How can a binder cover a patch of exposed hydrophobic side chains while accommodating the charged ones around it? That is the problem posed by this largely helical site on a DUF3175 domain-containing protein from Sphingomonas, and the binder here is a nanobody.

Target sequence: MAAAHKWSLDVTEHSDALDLEKDVFTRDDPRAIALSLKRSAEHSHRRKGTPFQSAMSMLTFYINRAGEDLPAKQKKVLEKAKEELRAAFGR

Starting nanobody: QVQLQESGGGLVQAGGSLRLSCAASGSISSFDAMGWYRQAPGKQRELVAVIVLGSIRYADSVKGRFTISRDNAKNTVYLQMDSLRPEDTAVYYCNAALYEDPGREYWGQGTQVTVSS

A model of the two together, with the target as the first chain:
């Protein structure tokens, strides 16, 4: 029955977010965060965009959603993780 | 169309507890972020607790007293509020979003929490 309903006009959407490792965004090493996101993106069966696009989008989304009360130190770690993520993907 | 419906607010004495619920209905079956914000009269809306991509964040002012949780099967997020204080008095808003488009965020209408001394 699932296959018969996947075309349903009820327009039900599901997130294509990656399966992330536990506590990835609270780690204190920008490179460790980036490599974790890279692993998750490269092994995902649900990803719609490129591994880099998905990983970078999720990191940015987390920063924006959690960033209002993030300690300044952790915010800097996550912004540095963007640079490490670009490096890990050769960008 | 997506609707977020909060419930569980009310009047409670200091030291008491409340549990807020926010049920999502409509065309989206899961969200990448769900959480709670609050706004007291004359103040800016502030984060209380959020689950973002599986990671939980709390405002420092509620850490240890409030617990956020989510039931994905019901598309519902909860806020258990213990050891309530008068300064927790505010309208509590549910928020939900998807990571692919920051403009795809949704807000509930809010539920009043009043903590009397």
């Amino acid at each position: 029955m699932a296959a018969a309903h996947k075309w349903s006009l009820d327009v039900t959407e599901h997130s294509d977010a990656l399966d992330l490792e536990k506590d990835v965004f609270t780690r204190d090493d920008p490179r460790a965060i980036a490599l974790s996101l890279k692993r998750s993106a490269e092994h995902s069966h649900r990803r719609k965009g490129t591994p880099f696009q998905s990983a970078m989008s999720m990191l940015t989304f987390y920063i924006n959603r959690a960033g209002e009360d993030l300690p300044a130190k952790q915010k800097k770690v996550l912004e540095k993780a963007k640079e490490e993520l670009r490096a890990a993907f050769g960008r | 169309q997506v609707q977020l419906q909060e419930s569980g607010g009310g009047l409670v004495q200091a030291g008491g507890s409340l549990r807020l619920s926010c049920a999502a209905s409509g065309s989206i079956s899961s969200f990448d972020a769900m959480g709670w914000y609050r706004q007291a009269p004359g103040k800016q809306r502030e984060l209380v607790a959020v689950i973002v991509l599986g990671s939980i964040r709390y405002a420092d002012s509620v850490k240890g007293r409030f617990t956020i949780s989510r039931d994905n099967a019901k598309n519902t997020v909860y806020l258990q509020m213990d050891s309530l204080r008068p300064e927790d008095t505010a309208v509590y808003y549910c928020n939900a979003a998807l990571y692919e488009d920051p403009g795809r965020e949704y807000w509930g209408q809010g539920t009043q929490v009043t903590v009397s001394s």

All structures and outcomes come from computation, and none has been measured in an experiment. Residues are numbered sequentially along each chain, not by an antibody scheme. Each mutant carries one substitution in the nanobody and is compared with the parent sequence, the best design up to that point.

## Mutant 1: A33T

In CDR1, A33 packs against the target's F61 and R65. What does threonine do here?

Prediction: Computed binding goes down sharply, and no reliable pose emerges. The branched, polar side chain probably crowds a space suited to a methyl group.

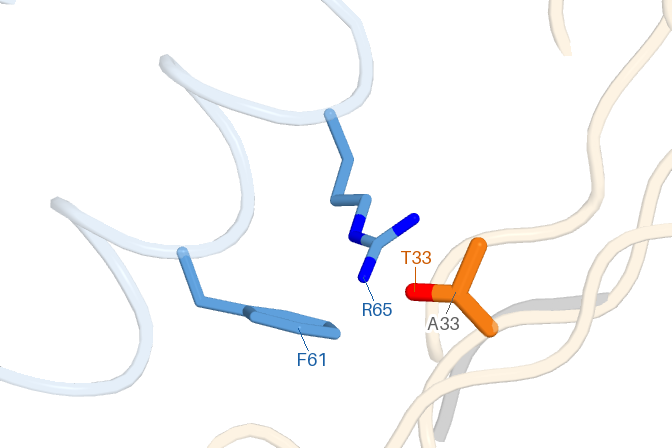
A33T laid onto the parent pose near target F61 and R65, with the old side chain gray, the new one orange and target residues blue. Throughout, dashed lines are the polar contacts of just the one model drawn; only those that persist from model to model count as bonds in the text.

## Mutant 2: Y99A

Y99 in CDR3 hydrogen-bonds to target D16 and lies against D16, S57, M58 and F61. How does alanine compare?

Prediction: Predicted binding is weaker. Alanine reaches only M58 and F61, so the lost packing and hydrogen bond may both contribute.

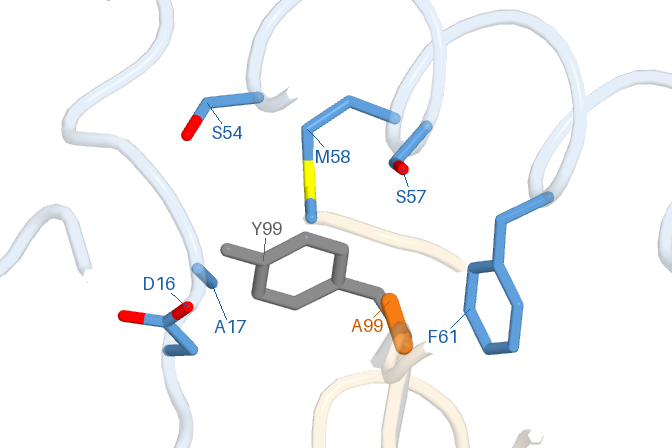
Y99A with target D16, S57, M58 and F61.

## Mutant 3: Y99V

What if the same tyrosine, spanning target D16, S57, M58 and F61, becomes valine?

Prediction: Computed binding holds about level, and the parent stays. Valine touches S57 and F61, while binder R104 loses its salt bridge to target E13. Some nonpolar bulk apparently serves here without a ring or hydroxyl.

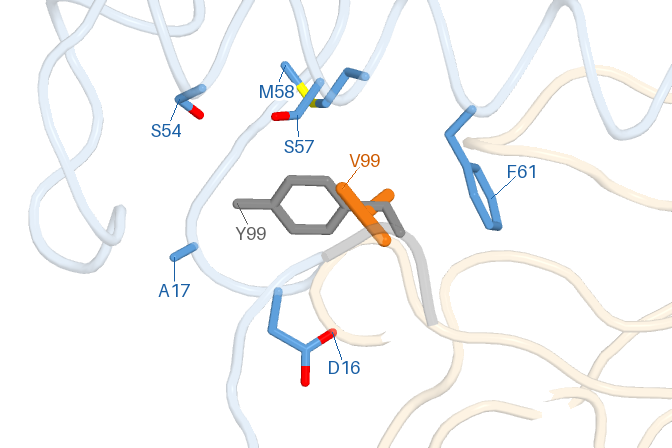
Y99V with target D16, S57, M58 and F61.

## Mutant 4: A59K

A59 in CDR2 only grazes target D69. What follows from putting lysine there?

Prediction: This is a better predicted binder, and it becomes the parent sequence. The pose shifts and binder R104 loses its salt bridge to target E13, yet lysine still hardly meets D69. Longer-range attraction is possible, but the contacts do not explain the gain.

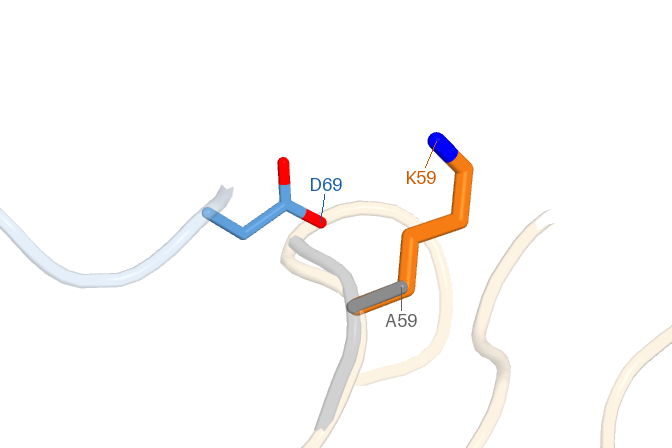
A59K near target D69, with the old binder laid onto the new pose.

## Mutant 5: R57I

The binder's R57, in CDR2, rests on target A66 and L70 and hydrogen-bonds to the backbone of D69. How does isoleucine fare?

Prediction: Computed binding goes up, and R57I is carried forward. The pose moves again, with isoleucine against target Y62 and A66. A compact hydrocarbon seems to suit this surface well enough to offset the lost hydrogen bond.

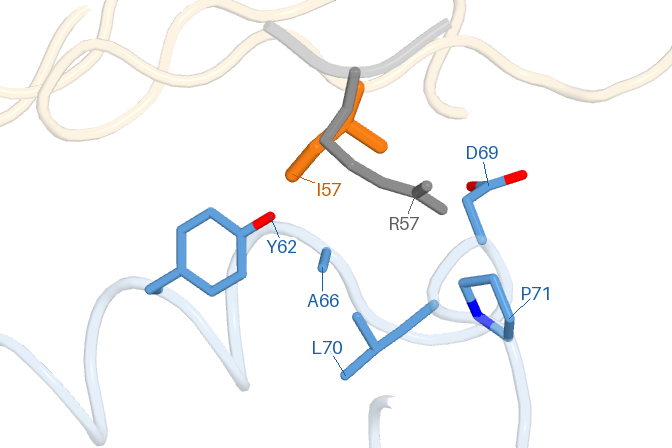
R57I with target Y62, A66, D69 and L70.

## Mutant 6: N95D

N95 in CDR3 hydrogen-bonds to target R65. Does a negative charge change matters?

Prediction: Predicted binding is essentially unchanged, so asparagine stays. Aspartate forms a salt bridge with R65, but the cost of stripping water from a charge may cancel the benefit.

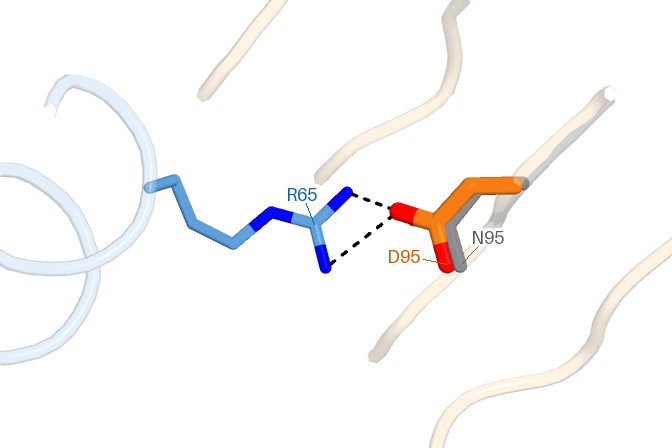
N95D with target R65.

## Mutant 7: D32Y

In the current parent, D32 of CDR1 forms a salt bridge with target R46 and touches F61. What happens with tyrosine?

Prediction: The mutant is a far poorer predicted binder, with no dependable pose. Losing the charge pair, adding a bulky ring, or both could be responsible.

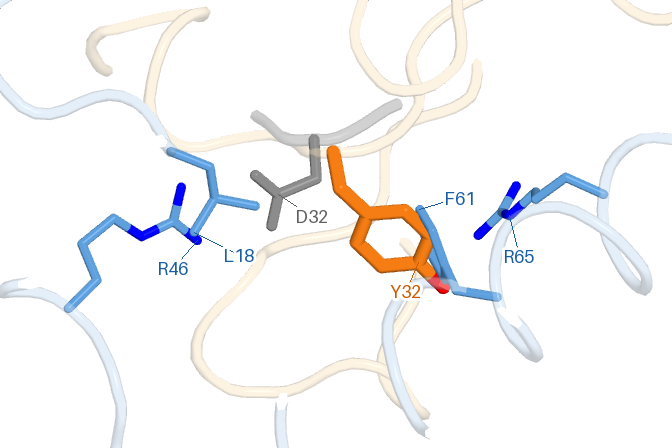
D32Y laid onto the parent pose near target L18, R46, F61 and R65.

## Mutant 8: A97I

A97 in CDR3 sits against target F61. What is the effect of a larger hydrocarbon?

Prediction: Computed binding falls steeply, and the complex cannot be modelled with confidence. As at binder position 33, there is probably little spare room beside F61.

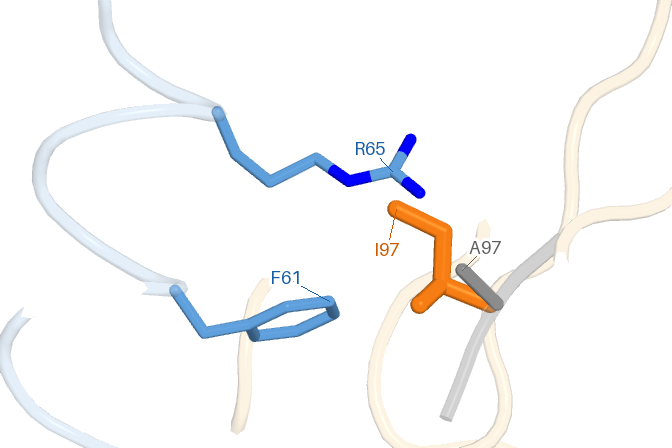
A97I laid onto the parent pose near target F61 and R65.

## Mutant 9: V52I

V52 in CDR2 contacts target F61, Y62 and R65. What difference does one more carbon make?

Prediction: Predicted binding is stronger, and V52I joins the parent sequence. Isoleucine keeps all three partners and adds target A66, while binder L47 and I57 gain contact with target D69. It likely fills a small gap while preserving valine's branching next to the backbone.

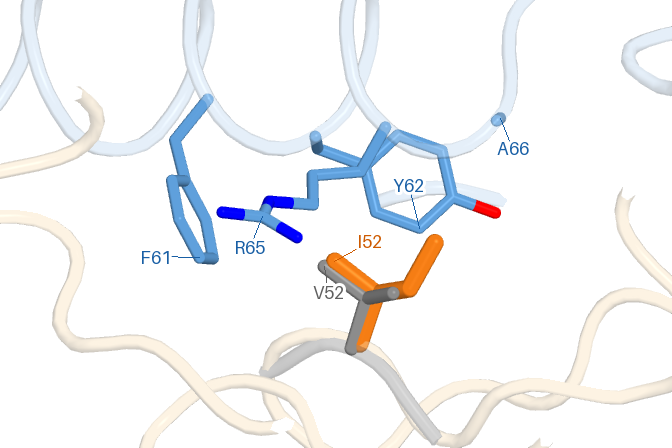
V52I with target F61, Y62, R65 and A66.

## Mutant 10: E100P

E100 in CDR3 makes a salt bridge with target R46 and leans on K48. How does proline perform?

Prediction: Computed binding goes down a long way. Proline touches target D16 instead, and binder Y99 leaves target S54. Binder S27, I28 and L98 pick up contacts at target E13 and H14, but these apparently cannot offset the lost charge pair and a possibly distorted loop.

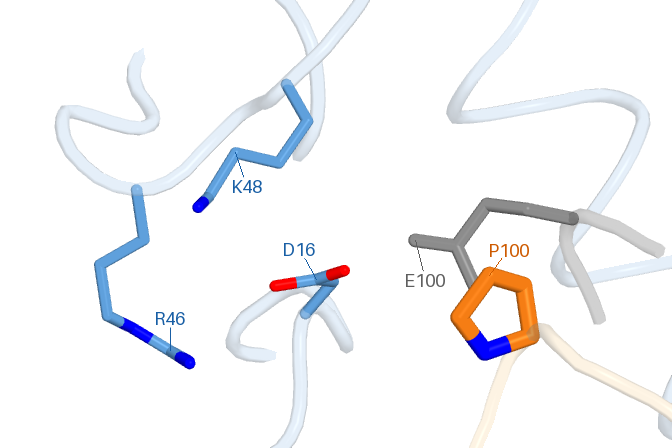
E100P with target D16, R46 and K48.

## Mutant 11: I57F

Binder I57 now lies against target Y62, A66 and D69. What does an aromatic ring do in its place?

Prediction: Predicted binding is much weaker. Phenylalanine keeps those partners and adds target L70, and binder L53 and S55 make new contacts with target Y62. The pose shifts, however, so the ring may gain these contacts at the expense of the overall fit.

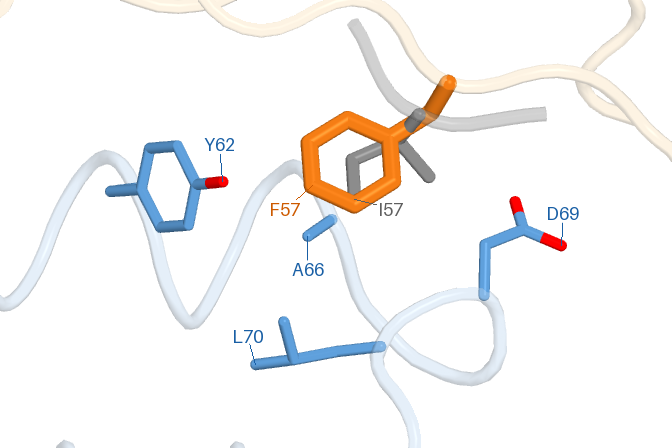
I57F with target Y62, A66, D69 and L70.

## Mutant 12: Y99S

In this parent, Y99 covers target L18, R46, S54, S57, M58 and F61 and hydrogen-bonds to S54. How does serine, another hydroxyl bearer, compare?

Prediction: It makes a much poorer predicted binder. Serine touches only F61, and binder E100 loses contact with target K48. Together with the alanine and valine results on an earlier parent, this suggests that nonpolar bulk matters more than a hydroxyl.

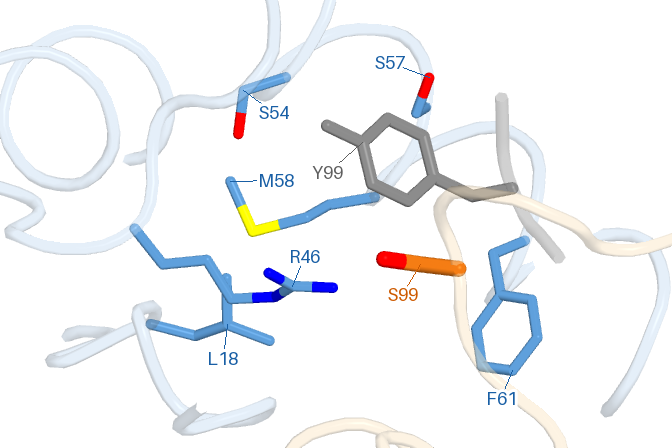
Y99S with target L18, R46, S54, S57, M58 and F61.

## Mutant 13: I52F

I52 nestles against target F61, Y62, R65 and A66. What comes of offering these residues phenylalanine?

Prediction: Computed binding drops heavily. The pose shifts and the ring lands on target L20, F25, M58 and F61, while binder L53 loses F25. Binder K59 gains a salt bridge to target D69, but binder E46 comes near that same negative charge. The ring is probably too large for the original niche.

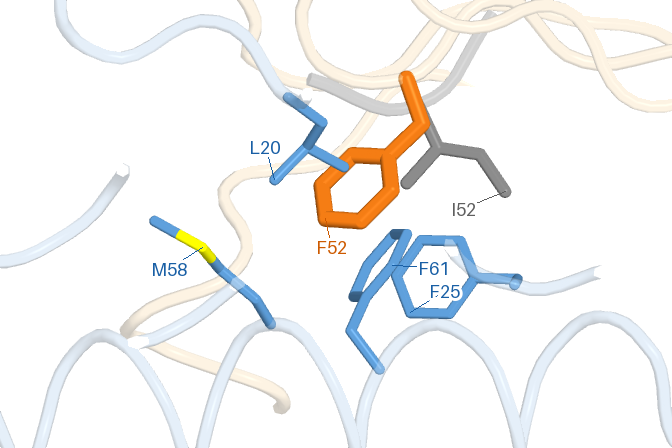
I52F near target L20, F25, M58 and F61, with the old binder laid onto the new pose.

## Mutant 14: E105K

E105 in CDR3 forms a salt bridge with target R65. What does reversing its charge do?

Prediction: Computed binding scarcely moves, and the parent is retained. Lysine puts a like charge near R65 at no evident cost, perhaps because water screens the pair.

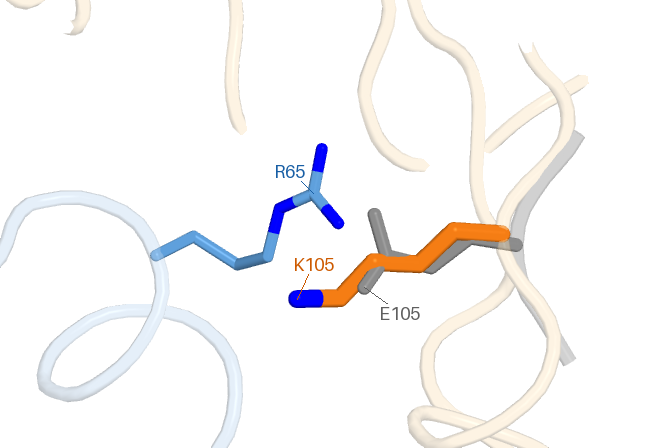
E105K with target R65.

## Mutant 15: I52L

Leucine is an isomer of I52, the binder residue touching target F61, Y62, R65 and A66. How does the exchange turn out?

Prediction: Predicted binding is far weaker. In a shifted pose, leucine meets only target M58 and F61. Binder S55 and I57 lose target Y62, and binder L47 loses D69. Since size is unchanged, the position of the branch appears to matter.

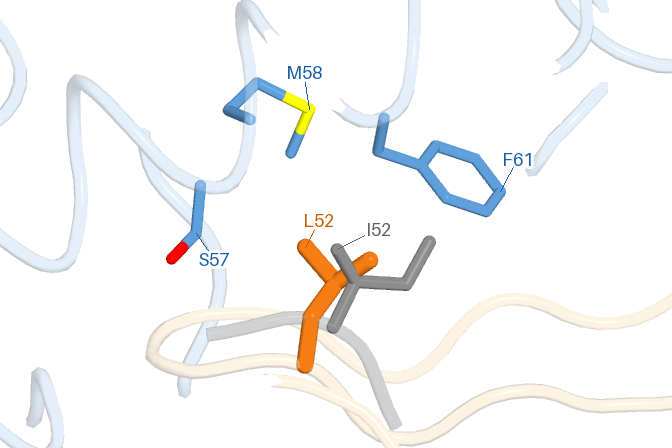
I52L near target S57, M58 and F61, with the old binder laid onto the new pose.

## Mutant 16: I57W

What happens when binder I57, resting on target Y62, A66 and D69, becomes tryptophan?

Prediction: Computed binding goes down markedly. Tryptophan contacts target S8, Y62, A66 and L70 and hydrogen-bonds to Y62, but the pose moves. As with phenylalanine, a large ring may disturb the fit more than its contacts repay.

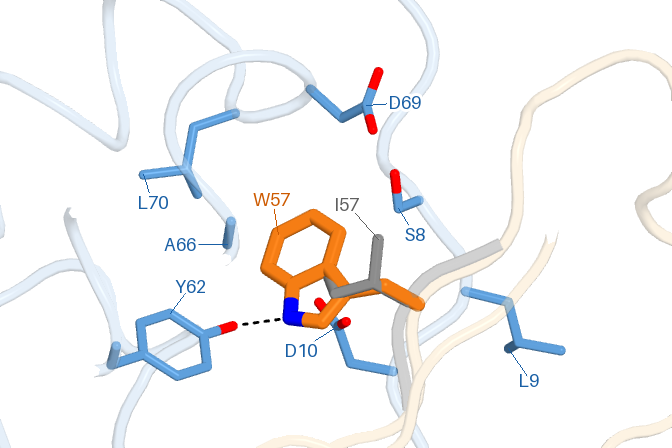
I57W near target S8, Y62, A66 and L70, with the old binder laid onto the new pose.

## Mutant 17: K59R

Binder K59 makes only glancing contact with target D69. Does arginine behave differently?

Prediction: Predicted binding is about the same, so lysine remains. Arginine also just brushes D69, consistent with either positive side chain serving here.

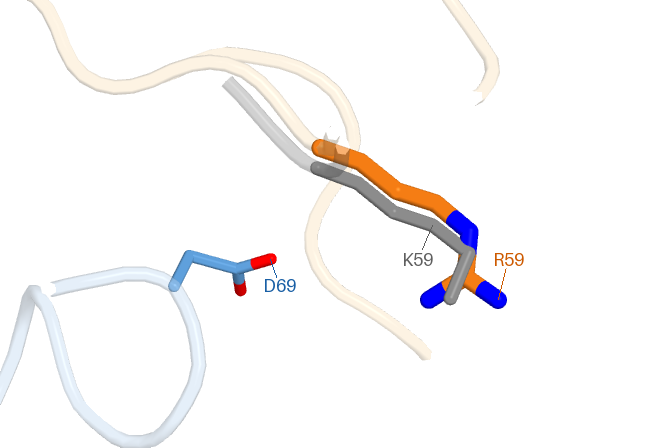
K59R with target D69.

## What this target wants

The best design combines A59K, R57I and V52I, all in CDR2. It is a far better predicted binder than the start, and its interface is modelled with confidence.

Final nanobody: QVQLQESGGGLVQAGGSLRLSCAASGSISSFDAMGWYRQAPGKQRELVAVIILGSIIYKDSVKGRFTISRDNAKNTVYLQMDSLRPEDTAVYYCNAALYEDPGREYWGQGTQVTVSS

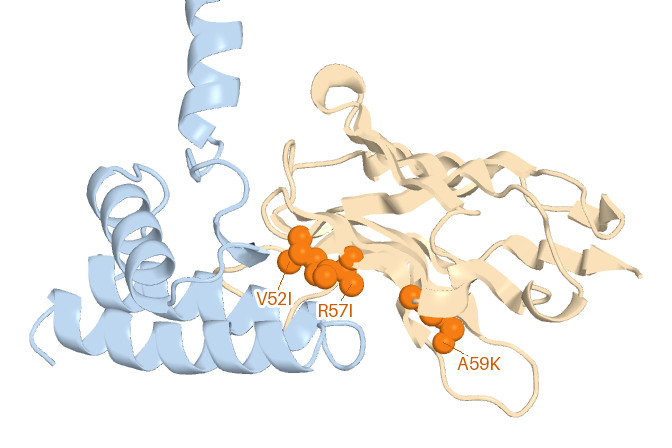
The final complex, with the target pale blue, the binder pale orange and the side chains that differ from the start as orange spheres.

The predictions favor a close, mostly nonpolar fit around target F61. Beside it, they favor alanine at binder positions 33 and 97 and substantial nonpolar bulk at 99, where tyrosine is retained. Isoleucine is preferred at binder positions 52 and 57, covering target Y62 and A66. Binder L53, never varied, covers target L20, F25, M58 and F61.

Around this core, the predictions favor keeping binder D32 and E100 paired with target R46, though each was tested with only one disruptive replacement. Lysine or arginine suits binder position 59, for reasons that remain unclear. Charge seems to matter little at binder positions 95 and 105, opposite target R65.

The computed results argue against enlarging the two alanines, shrinking position 99 to alanine or serine, putting leucine at 52, or placing aromatic rings at 52 or 57. On this surface, they favor matching the shape over simply adding contacts.